Designing a minibinder for a MalT-like TPR domain

A tyrosine stands out on one helix of this target, offering a broad aromatic ring among smaller, mostly hydrophobic side chains. The target is a MalT-like TPR region domain-containing protein from Streptosporangiaceae, and the binder is a helical miniprotein of 79 residues.

The target sequence, which may be one domain of the protein: MLTAQQDFFEAETLLQDCLKVCNERGELWLRSYARWILSIVQLNTNRTEDAVVSAREALRIKRHFHDVPGVLLVLETIARLSVAEGRVEQAAYLLGASEMNWKTFGLPQMGSPFLSQEYETSVKECVKVLGRERYRELHAEGAKLSLEDTIATALDEMELPEESPEG

The starting binder: MSKKEEVLTKLRFFKLLAEISGDEEDVKILEEIIESVKDLGDDDLEIIEEILEEYAKNGFHNSYVYEANALEYILKKIR

Predicted complex (target, then binder):
């Protein structure tokens, strides 16, 4: 379904209908998954700013419900979005954190060929821009973050220590 | 939006989710459920909604594989 421009357009219509139902019922669990998939649609149709808003809303809801596998899926989408925004170091950092957490919480990308391909695309873009050594360094640093700090970083609620001026 | 339309919207959404997850069996079952919805009464539609809620929560973080698939249960109940 999500392999052509027309399929994205049809998926978006369905997602908007789903979100309308969720909003009218005050339902948040389904809303978080609809917003996550909407972010993928928006990214693939060159609406990166809208996609970031959608992904961040999904992440906030999933954090509230402690939906850890869902959090990891959204974090990987945010990493892809970070690449699209030119924030490639942040993307590498998030991918490292995500990979470490999958070891505890389940099968990476839930075993989905589609999501694994999206993940691999993010990795390839990061390596292309950063080089293999720099990518591995940032990936390793990301793997040391707690999940809580990873989420805060992805939401721009936390600054990295080396980027803060010392007083 | 009518109750039936809301249930169809959710079913189609879960079919999209199953497609993204690569779960071809769930896609097939969801297609059969969707085709049956037009003949269902409100009681059956409420049961479907309850089961879909559980399906969503368990389908993305279940580290233990259980053969009792919520979608198969729906299909048996409405057939």
């Amino acid at each position: 379904m999500l392999t052509a421009q027309q399929d994205f357009f049809e998926a978006e219509t369905l997602l908007q209908d789903c979100l309308k139902v969720c909003n009218e019922r005050g339902e948040l669990w389904l809303r978080s998954y609809a917003r996550w998939i909407l972010s993928i649609v928006q990214l693939n149709t060159n609406r990166t700013e809208d996609a970031v808003v959608s992904a961040r809303e999904a992440l906030r809801i999933k954090r509230h419900f402690h939906d850890v596998p869902g959090v990891l899926l959204v974090l990987e989408t945010i990493a892809r979005l970070s690449v699209a925004e030119g924030r490639v170091e942040q993307a590498a950092y998030l991918l490292g954190a995500s990979e470490m957490n999958w070891k505890t919480f389940g099968l990476p990308q839930m075993g989905s060929p589609f999501l694994s391909q999206e993940y691999e695309t993010s990795v390839k873009e990061c390596v292309k821009v950063l080089g293999r050594e720099r990518y591995r360094e940032l990936h390793a640093e990301g793997a040391k973050l707690s999940l809580e700090d990873t989420i805060a970083t992805a939401l721009d609620e936390m600054e990295l220590p080396e980027e803060s001026p010392e007083g | 939006m009518s109750k039936k339309e809301e249930v169809l919207t959710k079913l189609r959404f879960f079919k999209l989710l199953a497609e993204i997850s690569g779960d071809e069996e769930d896609v097939k079952i969801l297609e059969e459920i969707i085709e049956s919805v037009k003949d269902l009464g409100d009681d059956d539609l409420e049961i479907i909604e309850e089961i879909l809620e559980e399906y969503a929560k368990n389908g993305f973080h279940n580290s233990y594989v259980y053969e009792a698939n919520a979608l198969e249960y729906i299909l048996k109940k409405i057939r």

All structures and changes in binding described here are computed predictions, and none has been checked by experiment.

At the start, the binder's first helix makes most of the contact. Its F13, L16, L17 and I20 lie along a surface that includes target L15, Y33 and I37, while its E6 forms a salt bridge with target R25. From a loop, binder F60 also reaches target Y33. Each variant is made from the best design so far, called the template, and is compared with it.

Introducing S to F at position 21 into the binder raises its predicted affinity for the target. The serine, on helix 1, only grazes target S112. The phenylalanine reaches target W36, L73, M110 and L115, although binder H61 loses its contact with target P69. The likely reason for the gain is that the ring covers a hydrophobic patch that a small polar side chain leaves open. This variant becomes the template.

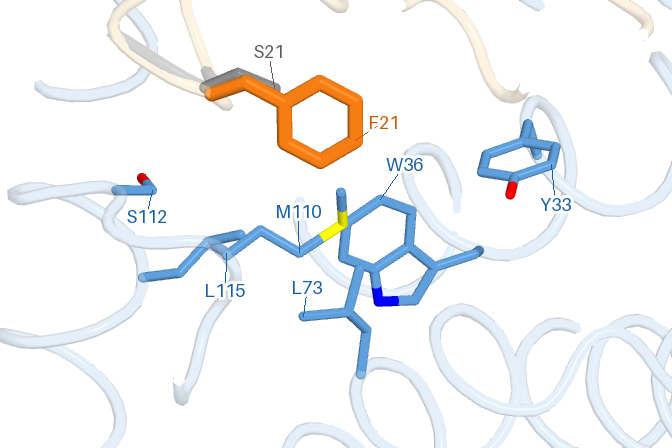
S to F at position 21, with the old side chain in gray, the new one in orange, and target Y33, W36, L73, M110, S112 and L115 in blue. Each close-up shows one of several predicted models, with close polar atoms joined by dashes; the description keeps to bonds found in a majority of the models.

The variant with F to M at position 13 is predicted to keep about the same affinity. In the template, F13 rests against target L15, C18, Y33 and A34. Methionine holds all of these and adds L30, so a long, flexible, nonpolar chain seems able to stand in for the ring. With no clear gain, the template keeps F13.

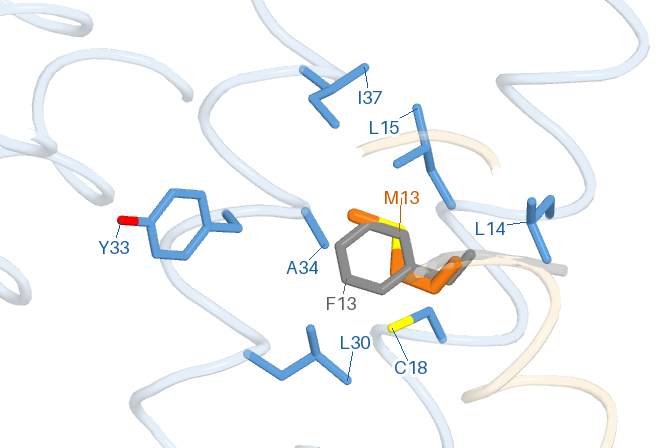
F to M at position 13, among target L15, C18, L30, Y33 and A34.

Under T to I at position 9 and K to L at position 10, the interface is expected to become neither stronger nor weaker. I9 keeps the threonine's contacts with target D17 and C18 and adds V21, which binder M1 lets go. K10 leans on target L30, whereas L10 only skims it and its surroundings, and binder A56 now meets L30. These small trades appear to cancel, and neither mutation is kept.

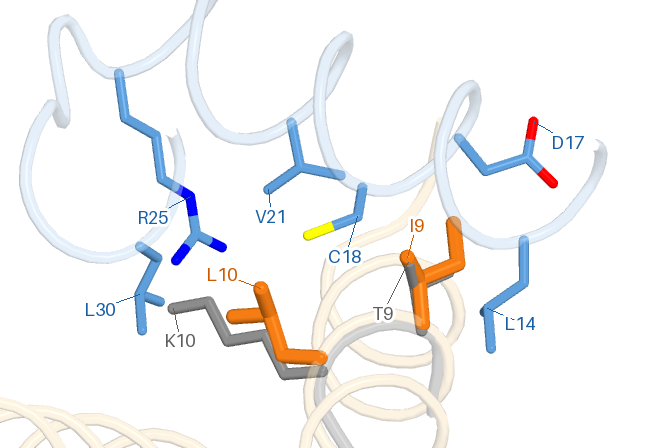
T to I at position 9 and K to L at position 10, with target D17, C18, V21, R25 and L30.

Introducing K to L at position 10 and I to V at position 20 leaves predicted affinity about where it is. L10 again makes only glancing contact. V20 trades target L2 for target M1 but retains I37, F114, L115 and the backbone hydrogen bond to S112. Binder L16 and E19 also pick up target M1. Valine seems to do most of the isoleucine's job, and the template is unchanged.

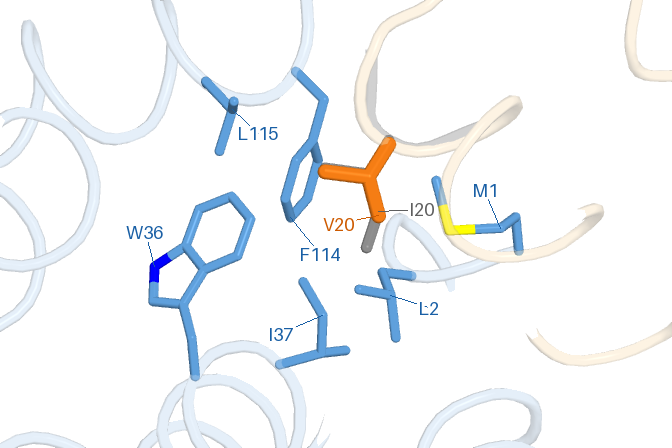
I to V at position 20, with target M1, L2, I37, F114 and L115.

The variant with F to L at position 13 and L to W at position 16 loses a great deal of predicted affinity. L13 gives up target L15 and Y33 while gaining L30. W16 keeps target L14 and reaches L2 and A11, but it also leaves L15. Shrinking one side chain while enlarging its neighbor may spoil the fit of the helix, though the two effects cannot be separated. Both mutations are dropped.

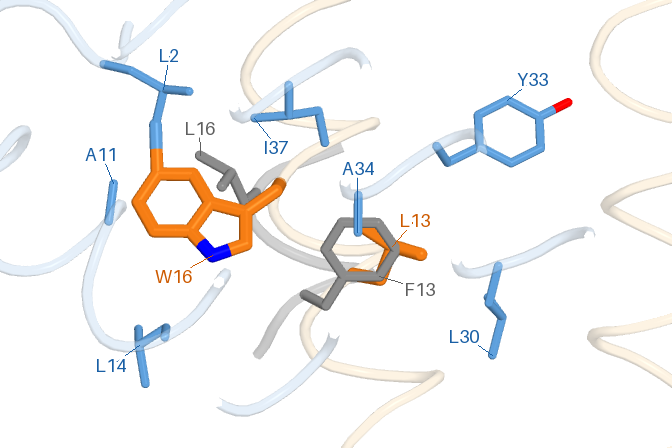
F to L at position 13 and L to W at position 16, with target L2, A11, L14, L30, Y33 and A34.

Under I to V at position 33 and F to K at position 60, the modelled interface becomes weaker. Binder position 33, on helix 2, has no lasting contact with the target in either form. F60 lies against target L30 and Y33, and the lysine holds neither. Losing that ring is the more visible explanation, but the valine could also loosen the binder's own packing. The template stays.

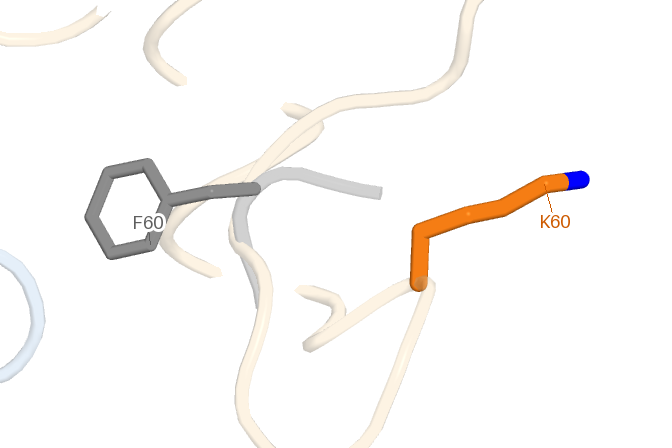
F to K at position 60, with the old binder laid over the new pose and no target residue near enough to draw.

Introducing F to I at position 13 and L to K at position 17 sharply lowers predicted affinity. I13 swaps target A34 for L14. K17 still lies against target Y33 and I37, as the leucine does, but brings a charge to a nonpolar spot, which is usually costly. The whole binder shifts, and its T9 and F14 lose target D17 and L30, respectively. Either mutation could be responsible, and neither is carried forward.

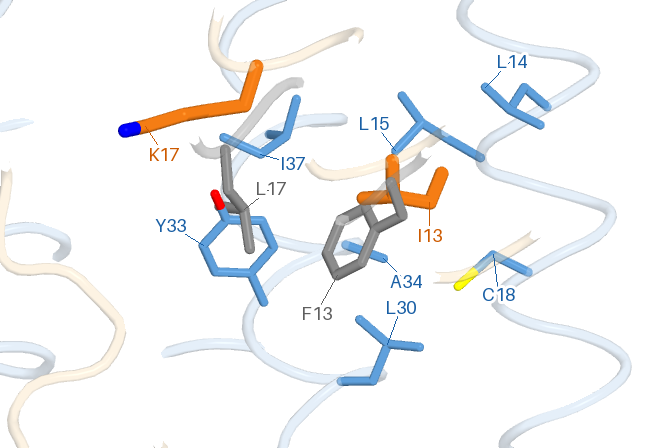
F to I at position 13 and L to K at position 17, with target L14, L15, C18, Y33, A34 and I37.

The variant with T to I at position 9 alone roughly keeps its predicted affinity. Both side chains touch target D17 and C18. They share a branched shape, and replacing the hydroxyl with hydrocarbon apparently adds little here. The template retains T9.

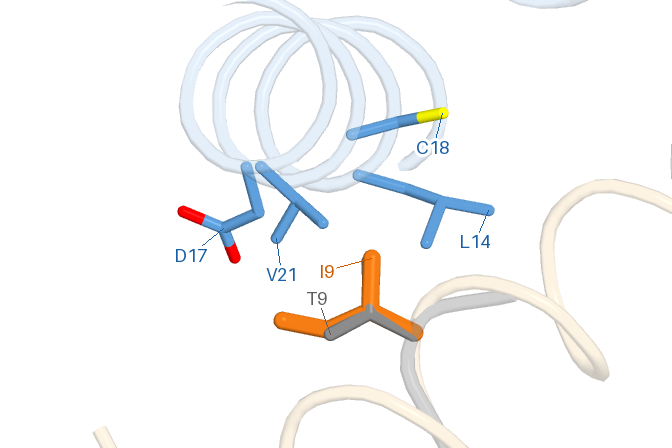
T to I at position 9, beside target L14, D17, C18 and V21.

Under L to F at position 16 and F to L at position 60, the interface is predicted to weaken. F16 stays on target L14 and exchanges L15 for A11 and I37. L60 loses the phenylalanine's hold on target L30 and Y33, which suggests that being hydrophobic is not enough to make that contact from the loop. How the cost divides between the mutations is unknown, and both are set aside.

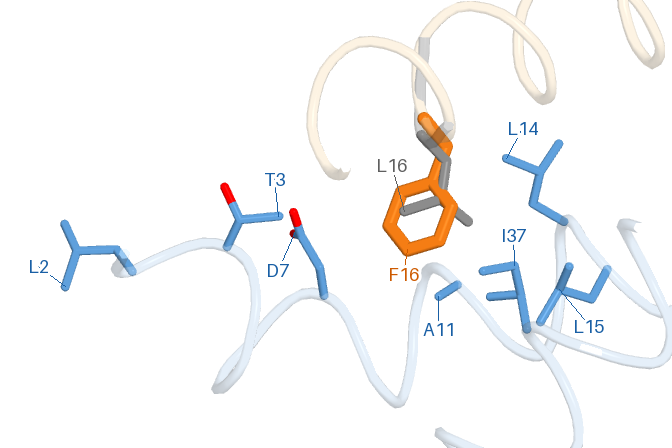
L to F at position 16, with target L2, A11, L14, L15 and I37.

Introducing L to Q at position 16 lowers the binder's computed affinity. Glutamine keeps target L15, touches A11 and forms a hydrogen bond to the A11 backbone, but it loses L14. An amide must shed water to enter an interface, and the new bond probably does not repay both that cost and the lost leucine packing. L16 stays.

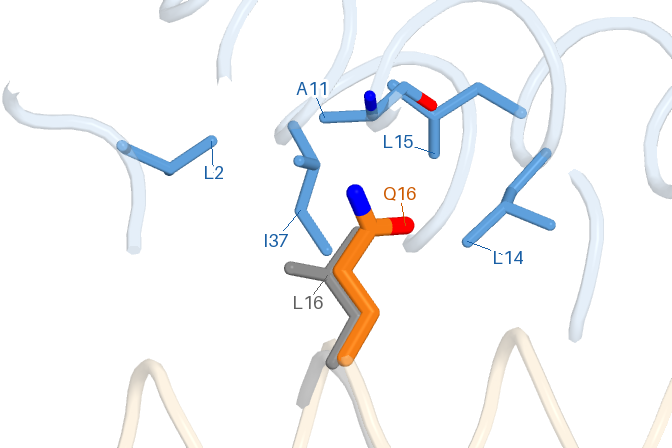
L to Q at position 16, near target L2, A11, L14, L15 and I37.

The variant with F to H at position 13 and I to V at position 20 suffers a large loss of predicted affinity. H13 retains target C18, Y33 and A34 but loses L15, while V20 loses target L2 and F114. Since V20 is tolerated in an earlier pairing, suspicion falls on the polar histidine ring in its nonpolar surroundings, although it is not tested alone. The template is unchanged.

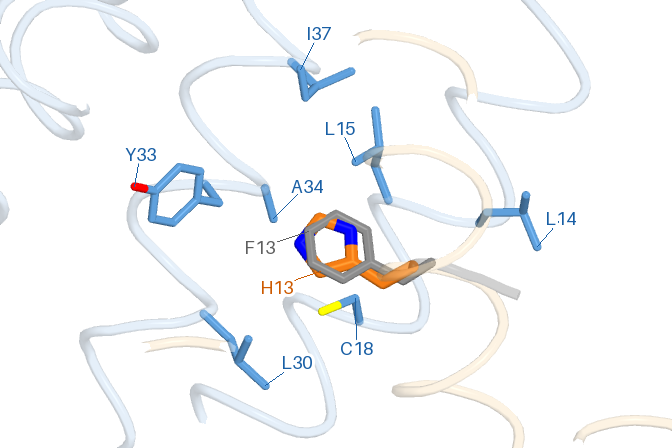
F to H at position 13, among target L15, C18, L30, Y33 and A34.

Under L to W at position 17, the interface is expected to become weaker. The tryptophan keeps target Y33 but moves from I37 to W36. Meanwhile binder F21 loses target W36, and binder I20 loses target F114. The bulky ring seems to gain its new contact at its neighbors' expense, and the template keeps L17.

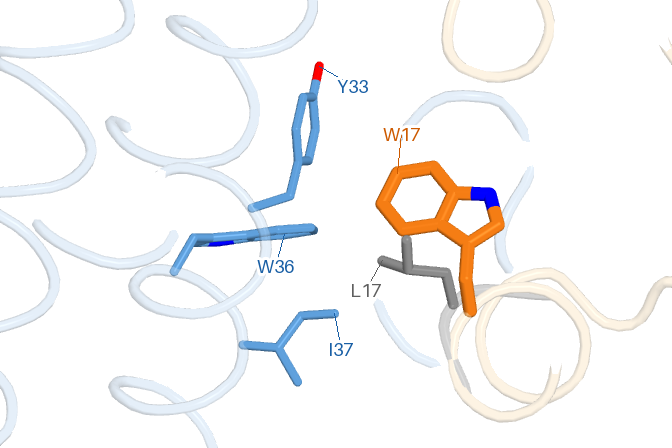
L to W at position 17, with target Y33, W36 and I37.

Introducing F to M at position 13 and E to L at position 67 raises predicted affinity. M13 keeps target L15, C18 and A34 and trades Y33 for L30. Position 67, on helix 4, has no stable target contact before or after, yet in the nearby loop binder F60 gains target W29 and binder H61 gains target M110. Methionine alone makes little difference on this same template, which points to L67, either by itself or together with M13. It may help settle the loop, but the contacts do not establish that. This variant becomes the template, carrying M13, F21 and L67.

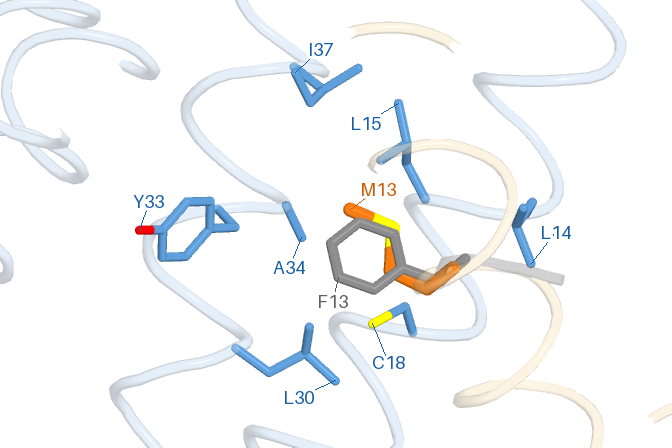
F to M at position 13, with target L15, C18, L30, Y33 and A34.

The variant with I to L at position 74 is predicted to lose affinity. This helix 4 position does not engage the target with either side chain, so the contacts offer no explanation. An effect on the binder's internal packing is possible. I74 is retained.

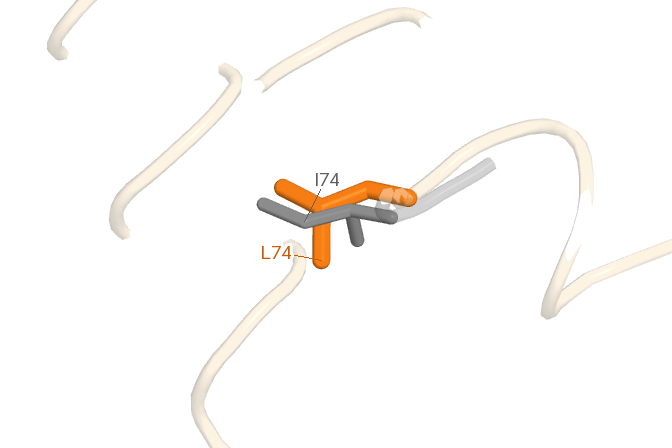
I to L at position 74, with no target residue near enough to draw.

Under I to V at position 20 alone, the modelled interface becomes neither stronger nor weaker. Valine exchanges target L2 for F114 and preserves I37, L115 and the backbone hydrogen bond to S112. Either branched hydrophobic residue appears to suit this position, and the template keeps I20.

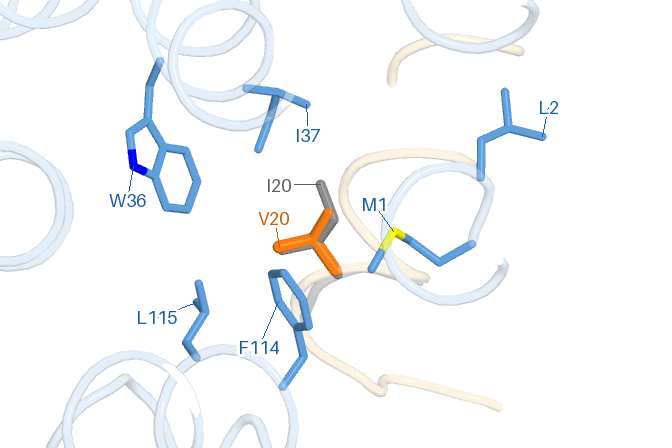
I to V at position 20, beside target L2, I37, F114 and L115.

Introducing L to I at position 16 and F to N at position 60 greatly lowers predicted affinity. I16 keeps target L14 and adds I37. N60 loses the ring's contacts with target W29, L30 and Y33, and binder H61 comes off target M110. Binder F14 and Y55 pick up W29, apparently without making up the difference. The loop's release is a plausible cause, though isoleucine, less at home in a helix than leucine, may contribute. Neither mutation is kept.

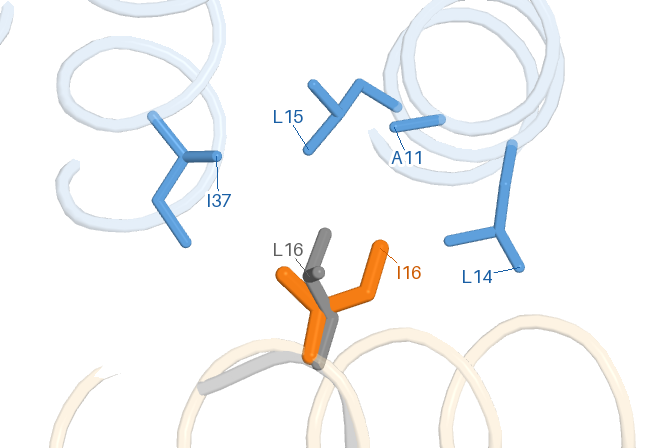
L to I at position 16, with target A11, L14, L15 and I37.

The variant with Y to M at position 66 and A to T at position 68 loses predicted affinity. Neither helix 4 position holds a contact with the target, before or after. Even so, binder F60 slips off target L30 and Y33, while binder F14 and Y55 meet target W29. One or both mutations may change how the loop is supported, and the template stands.

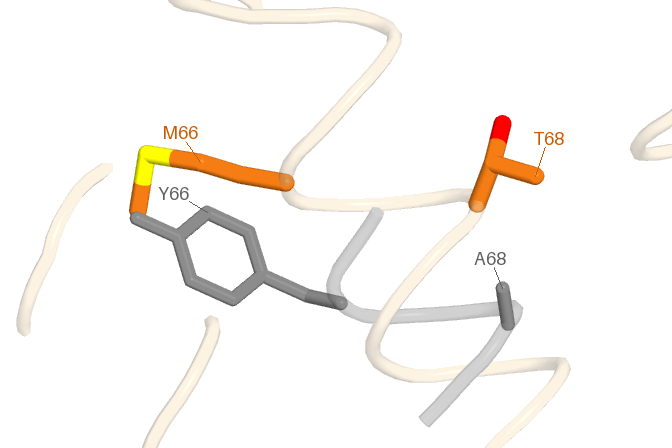
Y to M at position 66 and A to T at position 68, with the old binder laid over the new pose and no target residue near enough to draw.

The best design overall combines S to F at position 21, F to M at position 13 and E to L at position 67. It is predicted to bind far better than the starting design, and its interface is modelled with confidence.

The final sequence: MSKKEEVLTKLRMFKLLAEIFGDEEDVKILEEIIESVKDLGDDDLEIIEEILEEYAKNGFHNSYVYLANALEYILKKIR

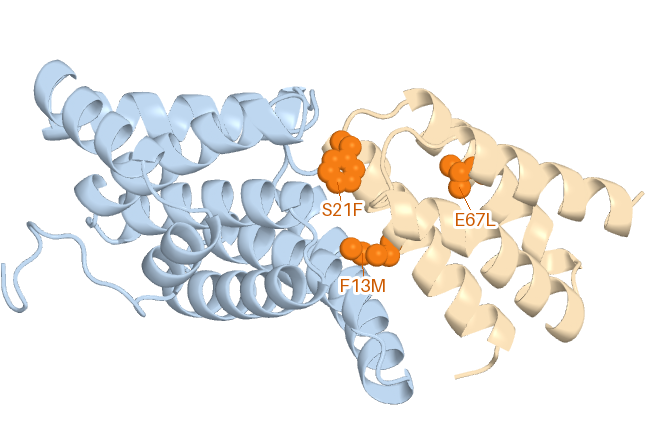
The final complex, with the target in pale blue, the binder in pale orange and the side chains that differ from the start as orange spheres.

For this target, the predictions favor a continuous hydrophobic face on the binder's first helix, with each side chain sized to its place. That means phenylalanine or methionine at position 13, leucine at 16 and 17, isoleucine or valine at 20, and phenylalanine at 21 to cover target W36, L73, M110 and L115. They also favor phenylalanine at loop position 60, against target W29, L30 and Y33. Behind the interface, the preferred helix 4 has L67, tested only alongside M13, and keeps Y66, A68 and I74.

Extra hydrophobicity at binder positions 9 and 10 brings no predicted benefit. The clearest things to avoid are glutamine at 16, tryptophan at 17 and leucine at 74, each unfavorable alone. With less certainty, because they appear only in pairs, the predictions also disfavor leucine, isoleucine or histidine at 13, aromatic residues or isoleucine at 16, lysine at 17, and giving up the ring at 60.